Antibody replacements against a Pediococcus DUF1659 domain-containing protein

Target sequence: MEKNWLKTAVAVTMSGEGHEDGLKRSFANMPEVVTDDQIKGLGNVLEAVSNDKFDFATVTTTEKIVNN

Starting antibody Fv, with heavy (HC) and light (LC) chains each numbered sequentially: VH: QVQLQESGPGLVKPSETLSLTCTVSGFSISKAYLHWVRQAPGKGLEWLGVIKNAATTTYNTPFTSRLTISVDTSKNQFSLKLSSVTAADTAVYYCARLRLSALAHWGQGTLVTVSS VL: EIVLTQSPDFQSVTPKEKVTITCRASQSVEFYLHWYQQKPDQSPKLLIKHVSTSESGIPSRFSGSGSGTDFTLTINSLEAEDAATYYCQQKDDGLLTFGQGTKLEIK

In silico complex, binder last:
Amino acid sequence: MEKNWLKTAVAVTMSGEGHEDGLKRSFANMPEVVTDDQIKGLGNVLEAVSNDKFDFATVTTTEKIVNN
Amino acid sequence: QVQLQESGPGLVKPSETLSLTCTVSGFSISKAYLHWVRQAPGKGLEWLGVIKNAATTTYNTPFTSRLTISVDTSKNQFSLKLSSVTAADTAVYYCARLRLSALAHWGQGTLVTVSS
Amino acid sequence: EIVLTQSPDFQSVTPKEKVTITCRASQSVEFYLHWYQQKPDQSPKLLIKHVSTSESGIPSRFSGSGSGTDFTLTINSLEAEDAATYYCQQKDDGLLTFGQGTKLEIK
Repeated sequence: MEKNWLKTAVAVTMSGEGHEDGLKRSFANMPEVVTDDQIKGLGNVLEAVSNDKFDFATVTTTEKIVNN
Repeated sequence: QVQLQESGPGLVKPSETLSLTCTVSGFSISKAYLHWVRQAPGKGLEWLGVIKNAATTTYNTPFTSRLTISVDTSKNQFSLKLSSVTAADTAVYYCARLRLSALAHWGQGTLVTVSS
Repeated sequence: EIVLTQSPDFQSVTPKEKVTITCRASQSVEFYLHWYQQKPDQSPKLLIKHVSTSESGIPSRFSGSGSGTDFTLTINSLEAEDAATYYCQQKDDGLLTFGQGTKLEIK
């Protein structure tokens, strides 16, 4: 079995007045490995340019499994 | 401090309209997601509906024909009207504020009894 | 409509025991599953949000786990004050549903 990384995406959920149930912002084409510090930095930027609070993020990794 | 408090008549006759008010403080009522939930004696929690941003309502399916939720921003109140009540509508009624899909803040609840 | 089914409906438990309550969803709710505690004659109180995140001030003996359709609330070393009814809740497409509740009584 051979495993090949294809893509990684990050979705950040923010909340604030008017969207207290959350507003999701998606980021495709991320590096294969996304560290906790990189996620925290992204959240900090999004807080700095909005009136919203960073609540959580989800990381999705897609891999191809080849039977050889 | 976030507070929610229900008020209204404790007794309503069958076929009449149940009318309750929730008075809120500590947050912007015009920017919040505000819910009604009820609990029949000895039973579980039943979600009734929500008003979002003092404008958009969504009601639980069984209640779509009888339920109205509205906001009076000048009084920091939102209200529930449930028409054509029966004994099955006897319950403690709660108002609550949603954040991130969870009901984070609740009122104390008020018992409404439907009886002749 | 997503149905949440809790188990058990009722359990009589001894202090200091580990207690496990389950909640099963009829469809995936991903991580949007929350737990509430309701003591007699009180309003429900949010305990755990998004499966496993404790609200501020909640004792560390409460923890949540699971994903998708199967979720668990665990009370490590139960205390007498934990006698209450526990509810799971989800939100999908603007609609909220609760599990039927699990009542814990202390012997």

All structures and binding outcomes here are computed predictions, not laboratory measurements.

1. Q: What does changing LC tyrosine 32 to phenylalanine do? A: The mutant ranks about level with the start, which remains the working design. Either ring rests against target Phe56, suggesting the hydroxyl adds little.

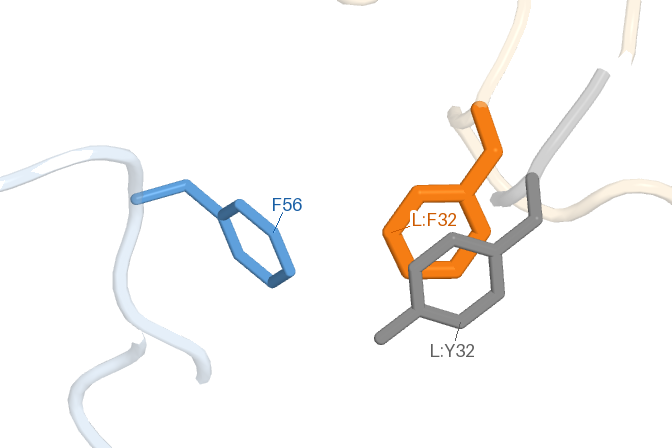
LC tyrosine 32 (gray) to phenylalanine (orange), with target Phe56 (blue). Only one of the repeated predictions is pictured each time, with dashes for its possible hydrogen bonds; the text goes by what most predictions agree on, which may be fewer bonds.

2. Q: What about HC alanine 32 to asparagine with LC tyrosine 32 to isoleucine? A: The pair is predicted to diminish binding. The alanine grazes target Glu20 and the tyrosine meets target Phe56, but the mutant cannot be placed reliably. Losing an aromatic partner for Phe56 is one possible cause.

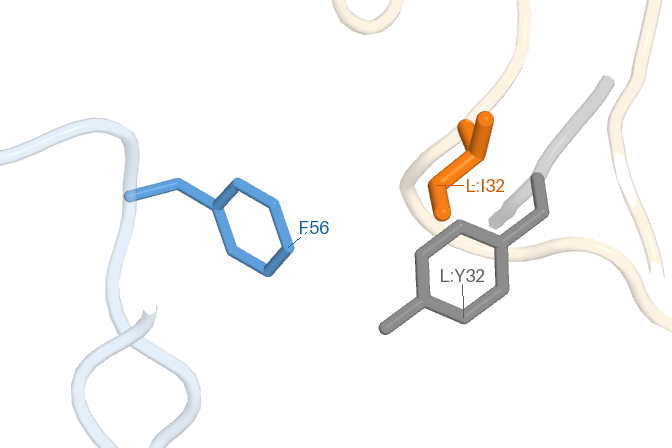
LC tyrosine 32 to isoleucine, with target Phe56.

3. Q: How does LC tyrosine 32 to phenylalanine fare alongside LC lysine 91 to arginine? A: It ranks higher and becomes the working design. LC Phe32 keeps the contact with target Phe56, while LC Arg91 trades lysine's salt bridge with target Asp21 for a hydrogen bond to that residue's backbone. Since phenylalanine alone is neutral, arginine probably drives the gain, which comes despite lost hydrogen bonds from HC Lys31 and Asn53 to target Gly18.

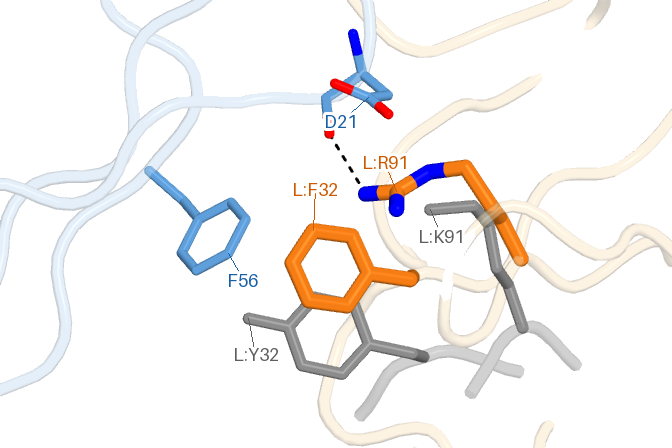
LC tyrosine 32 to phenylalanine and lysine 91 to arginine, with target Asp21 and Phe56.

4. Q: What follows from HC tyrosine 33 to histidine and HC leucine 100 to phenylalanine? A: Predicted binding holds steady, and neither is kept. Histidine stays against target residues 19 to 21 but loses tyrosine's hydrogen bond to Gly18. Phenylalanine adds contact with target Asp55, while HC Ser101 loses its bonds to target Ser15 and Asp55. Gains and losses may cancel.

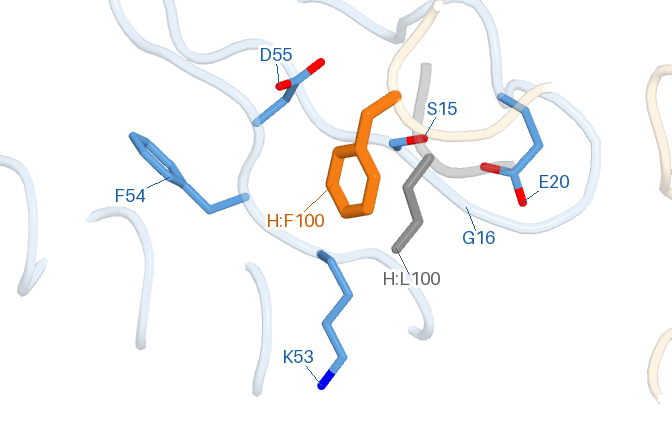
HC leucine 100 to phenylalanine, with target Ser15, Lys53 and Asp55.

5. Q: And LC phenylalanine 31 to valine? A: This mutant ranks lower. The ring spans target Phe56 and Thr58, whereas the shorter valine reaches only Phe56. Several HC contacts shift too, including the loss of HC Leu98 against target Asp21, so the missing Thr58 contact need not be the cause.

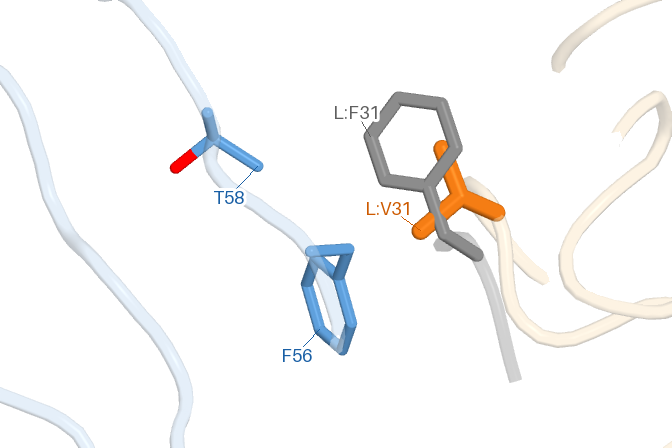
LC phenylalanine 31 to valine, with target Phe56 and Thr58.

6. Q: What happens with HC tyrosine 33 to tryptophan and LC arginine 91 to proline? A: They are predicted to diminish binding sharply, and no dependable complex emerges. Proline cannot donate arginine's hydrogen bond to the target Asp21 backbone, and tryptophan may crowd the target loop from Gly18 to Asp21, where tyrosine lies.

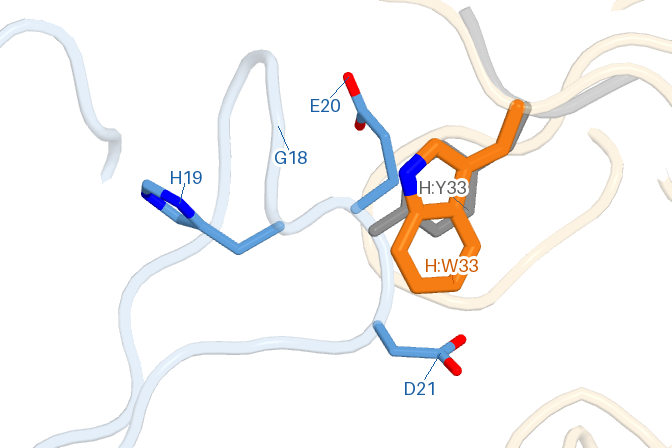
HC tyrosine 33 to tryptophan, with target Gly18 to Asp21.

7. Q: How do HC arginine 99 to methionine and HC serine 101 to lysine compare? A: Together they rank lower. Methionine still touches target Glu20 but cannot keep the salt bridge. Lysine forms one with target Asp55, replacing serine's hydrogen bonds to target Ser15 and Asp55, while HC Lys52 loses its bridge to target Asp21. The new charge pair apparently fails to cover the losses.

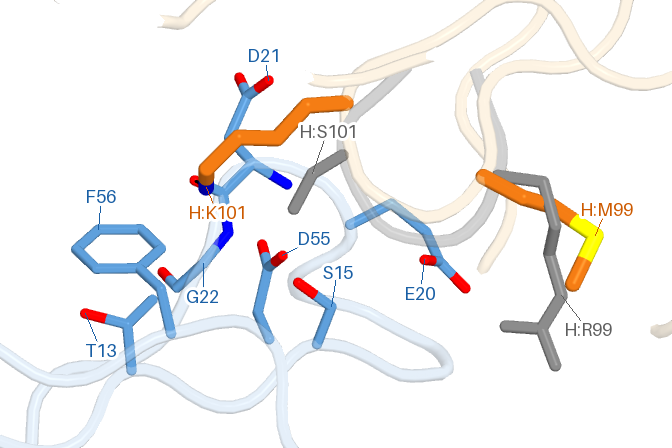
HC arginine 99 to methionine and serine 101 to lysine, with target Glu20, Asp21 and Asp55.

8. Q: What of HC leucine 100 to isoleucine with HC serine 101 to valine? A: Binding is predicted to diminish. Isoleucine preserves leucine's contacts with target Ser15, Glu20 and Lys53. Valine has no hydroxyl to bond with target Ser15 and Asp55, making it the likelier cause, though it is not tested alone.

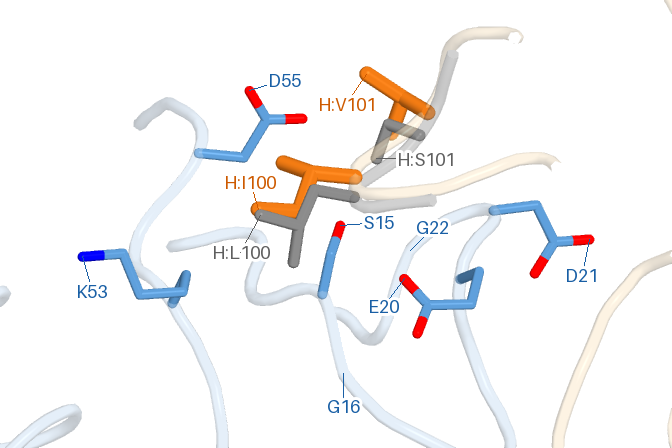
HC leucine 100 to isoleucine and serine 101 to valine, with target Ser15, Lys53 and Asp55.

9. Q: Where do HC serine 28 to asparagine and HC tyrosine 33 to threonine lead? A: They are predicted to boost binding, and both enter the working design. Asparagine brushes target Glu17, where serine has no steady contact. Threonine gives up tyrosine's broad contact with the target loop, while HC Lys31 and Asn53 regain hydrogen bonds to target Gly18. A smaller side chain may let that loop settle better, but neither replacement is isolated.

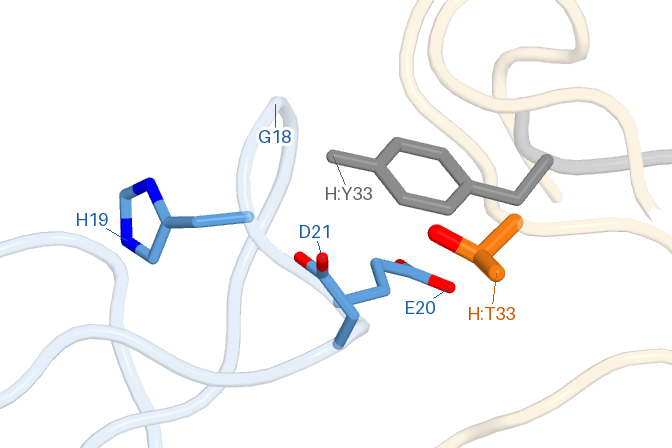
HC tyrosine 33 to threonine, with target Gly18 to Asp21.

10. Q: What about HC asparagine 28 to phenylalanine plus HC arginine 97 to valine? A: The mutant ranks far lower and has no trustworthy bound structure. Asparagine only skims target Glu17, whereas arginine forms a salt bridge with target Glu20, so removing that charge plausibly matters more.

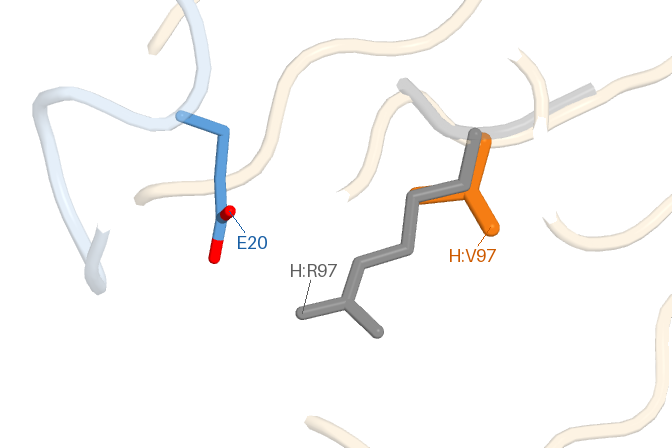
HC arginine 97 to valine, with target Glu20.

11. Q: How do HC serine 101 to threonine and LC phenylalanine 31 to asparagine fare? A: They are predicted to diminish binding greatly. Serine hydrogen-bonds to target Asp55, and phenylalanine covers target Phe56 and Thr58. Threonine's extra methyl might fit poorly, but the mutant's placement is too uncertain to tell.

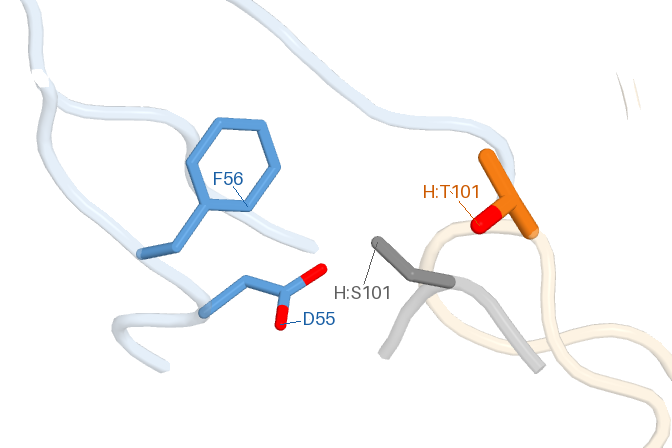
HC serine 101 to threonine, overlaid on the working design's pose, with target Asp55 and Phe56.

12. Q: What comes of HC lysine 52 to glycine with HC serine 101 to proline? A: This pair ranks far lower, without a reliable binding arrangement. Glycine cannot make lysine's salt bridge to target Asp21, and proline lacks both the hydroxyl and the backbone NH that serine can offer target Asp55. Either loss could matter.

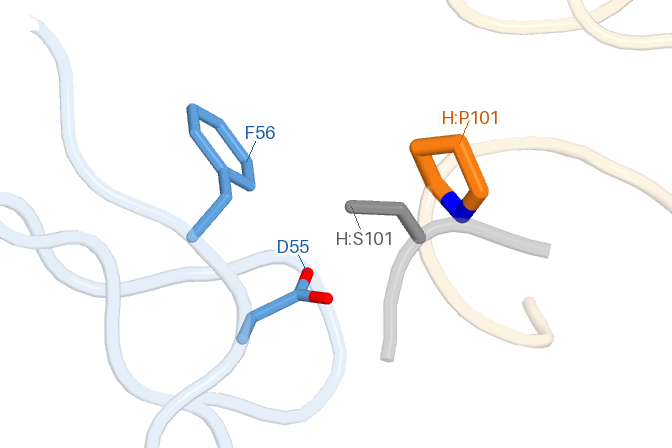
HC serine 101 to proline, with target Asp55 and Phe56.

13. Q: And HC arginine 99 to phenylalanine? A: It ranks higher and joins the working design. By this stage the arginine only grazes target Ser15, Glu20 and Lys53. The ring sits against Ser15 and Glu20, and HC Thr33 gains hydrogen bonds to target Glu20 and Asp21, although LC Lys49 loses a salt bridge to target Asp55. Firm packing seems more useful here than a loosely engaged charge.

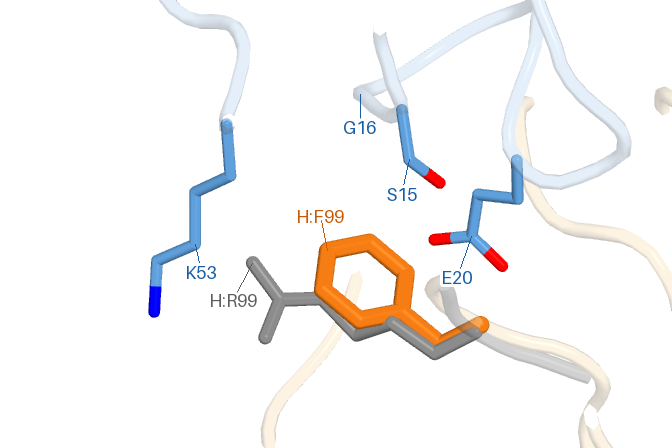
HC arginine 99 to phenylalanine, with target Ser15, Glu20 and Lys53.

14. Q: What do HC phenylalanine 99 to alanine and LC arginine 91 to phenylalanine do? A: Binding is predicted to diminish steeply. Alanine loses the ring's packing and scarcely reaches target Glu20, while LC Phe91 cannot supply arginine's hydrogen bond to the target Asp21 backbone. HC Thr33 also lets go of Asp21, suggesting a looser hold on that loop.

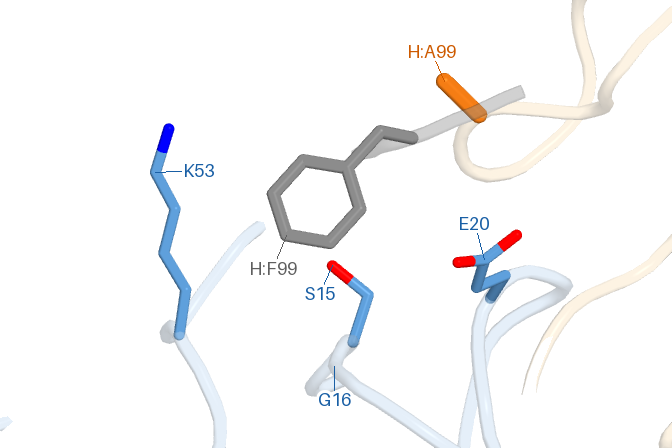
HC phenylalanine 99 to alanine, with target Ser15 and Glu20.

15. Q: How about HC asparagine 53 to serine and HC leucine 100 to glycine? A: The result ranks far lower. Serine loses asparagine's bond to the target Gly18 backbone, and glycine gives up leucine's packing against target Ser15, Lys53 and Asp55. New LC salt bridges to target Asp21 and Asp55 apparently cannot compensate.

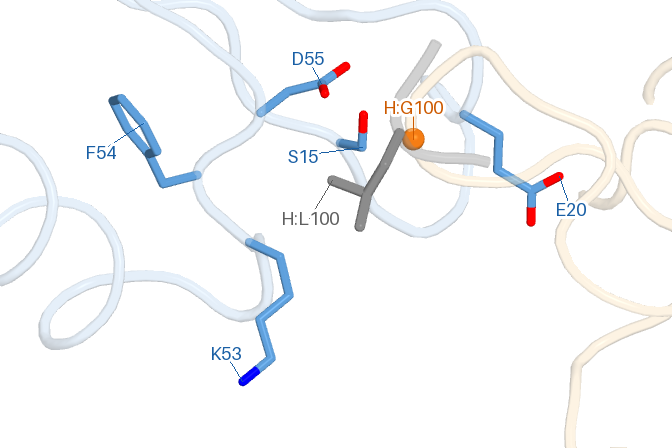
HC leucine 100 to glycine, with target Ser15, Lys53 and Asp55.

16. Q: What happens with LC phenylalanine 31 to serine and LC lysine 49 to asparagine? A: The ranking is essentially unchanged, and neither is kept. Serine abandons target Phe56 and Thr58, while framework position 49 stays at the fringe of target Asp55. HC Phe99 gains contact with target Lys53, which may offset the loss.

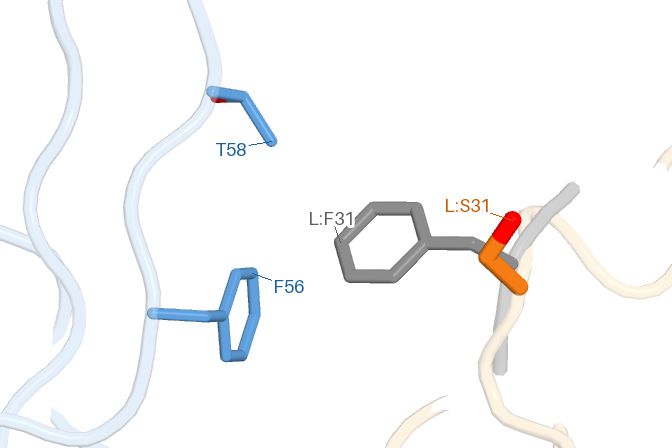
LC phenylalanine 31 to serine, with target Phe56 and Thr58.

The best design is mutant 13, carrying HC Asn28, Thr33 and Phe99 with LC Phe32 and Arg91. It ranks far higher than the start, with moderate confidence in its predicted interface.

Final sequence: VH: QVQLQESGPGLVKPSETLSLTCTVSGFNISKATLHWVRQAPGKGLEWLGVIKNAATTTYNTPFTSRLTISVDTSKNQFSLKLSSVTAADTAVYYCARLFLSALAHWGQGTLVTVSS VL: EIVLTQSPDFQSVTPKEKVTITCRASQSVEFFLHWYQQKPDQSPKLLIKHVSTSESGIPSRFSGSGSGTDFTLTINSLEAEDAATYYCQQRDDGLLTFGQGTKLEIK

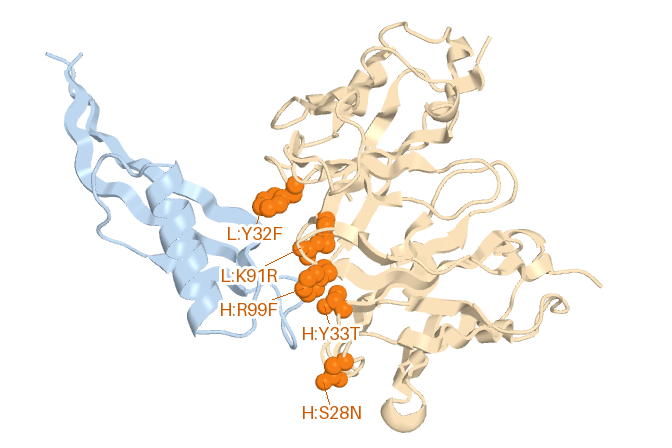
The final complex, with the target pale blue, the binder pale orange and the replaced side chains as orange spheres.

The predictions favor a binder that meets the target's acidic loop, Glu17 to Asp21, with positive charges and hydrogen bonds. HC Arg97 and Lys52 pair with target Glu20 and Asp21, while HC Lys31, HC Asn53, a small HC Thr33 and LC Arg91 bond to the loop's backbone. Toward the target's strands, they favor an aromatic ring at HC 99, a sizeable hydrophobic residue at HC 100, serine at HC 101 for target Asp55, and a ring at LC 32 against target Phe56. Evidence for a ring at LC 31 is mixed.

They disfavor removing those charges, shrinking HC 99 or 100 to alanine or glycine, replacing HC Ser101, and putting proline or phenylalanine at LC 91, though these cautions rest on paired replacements.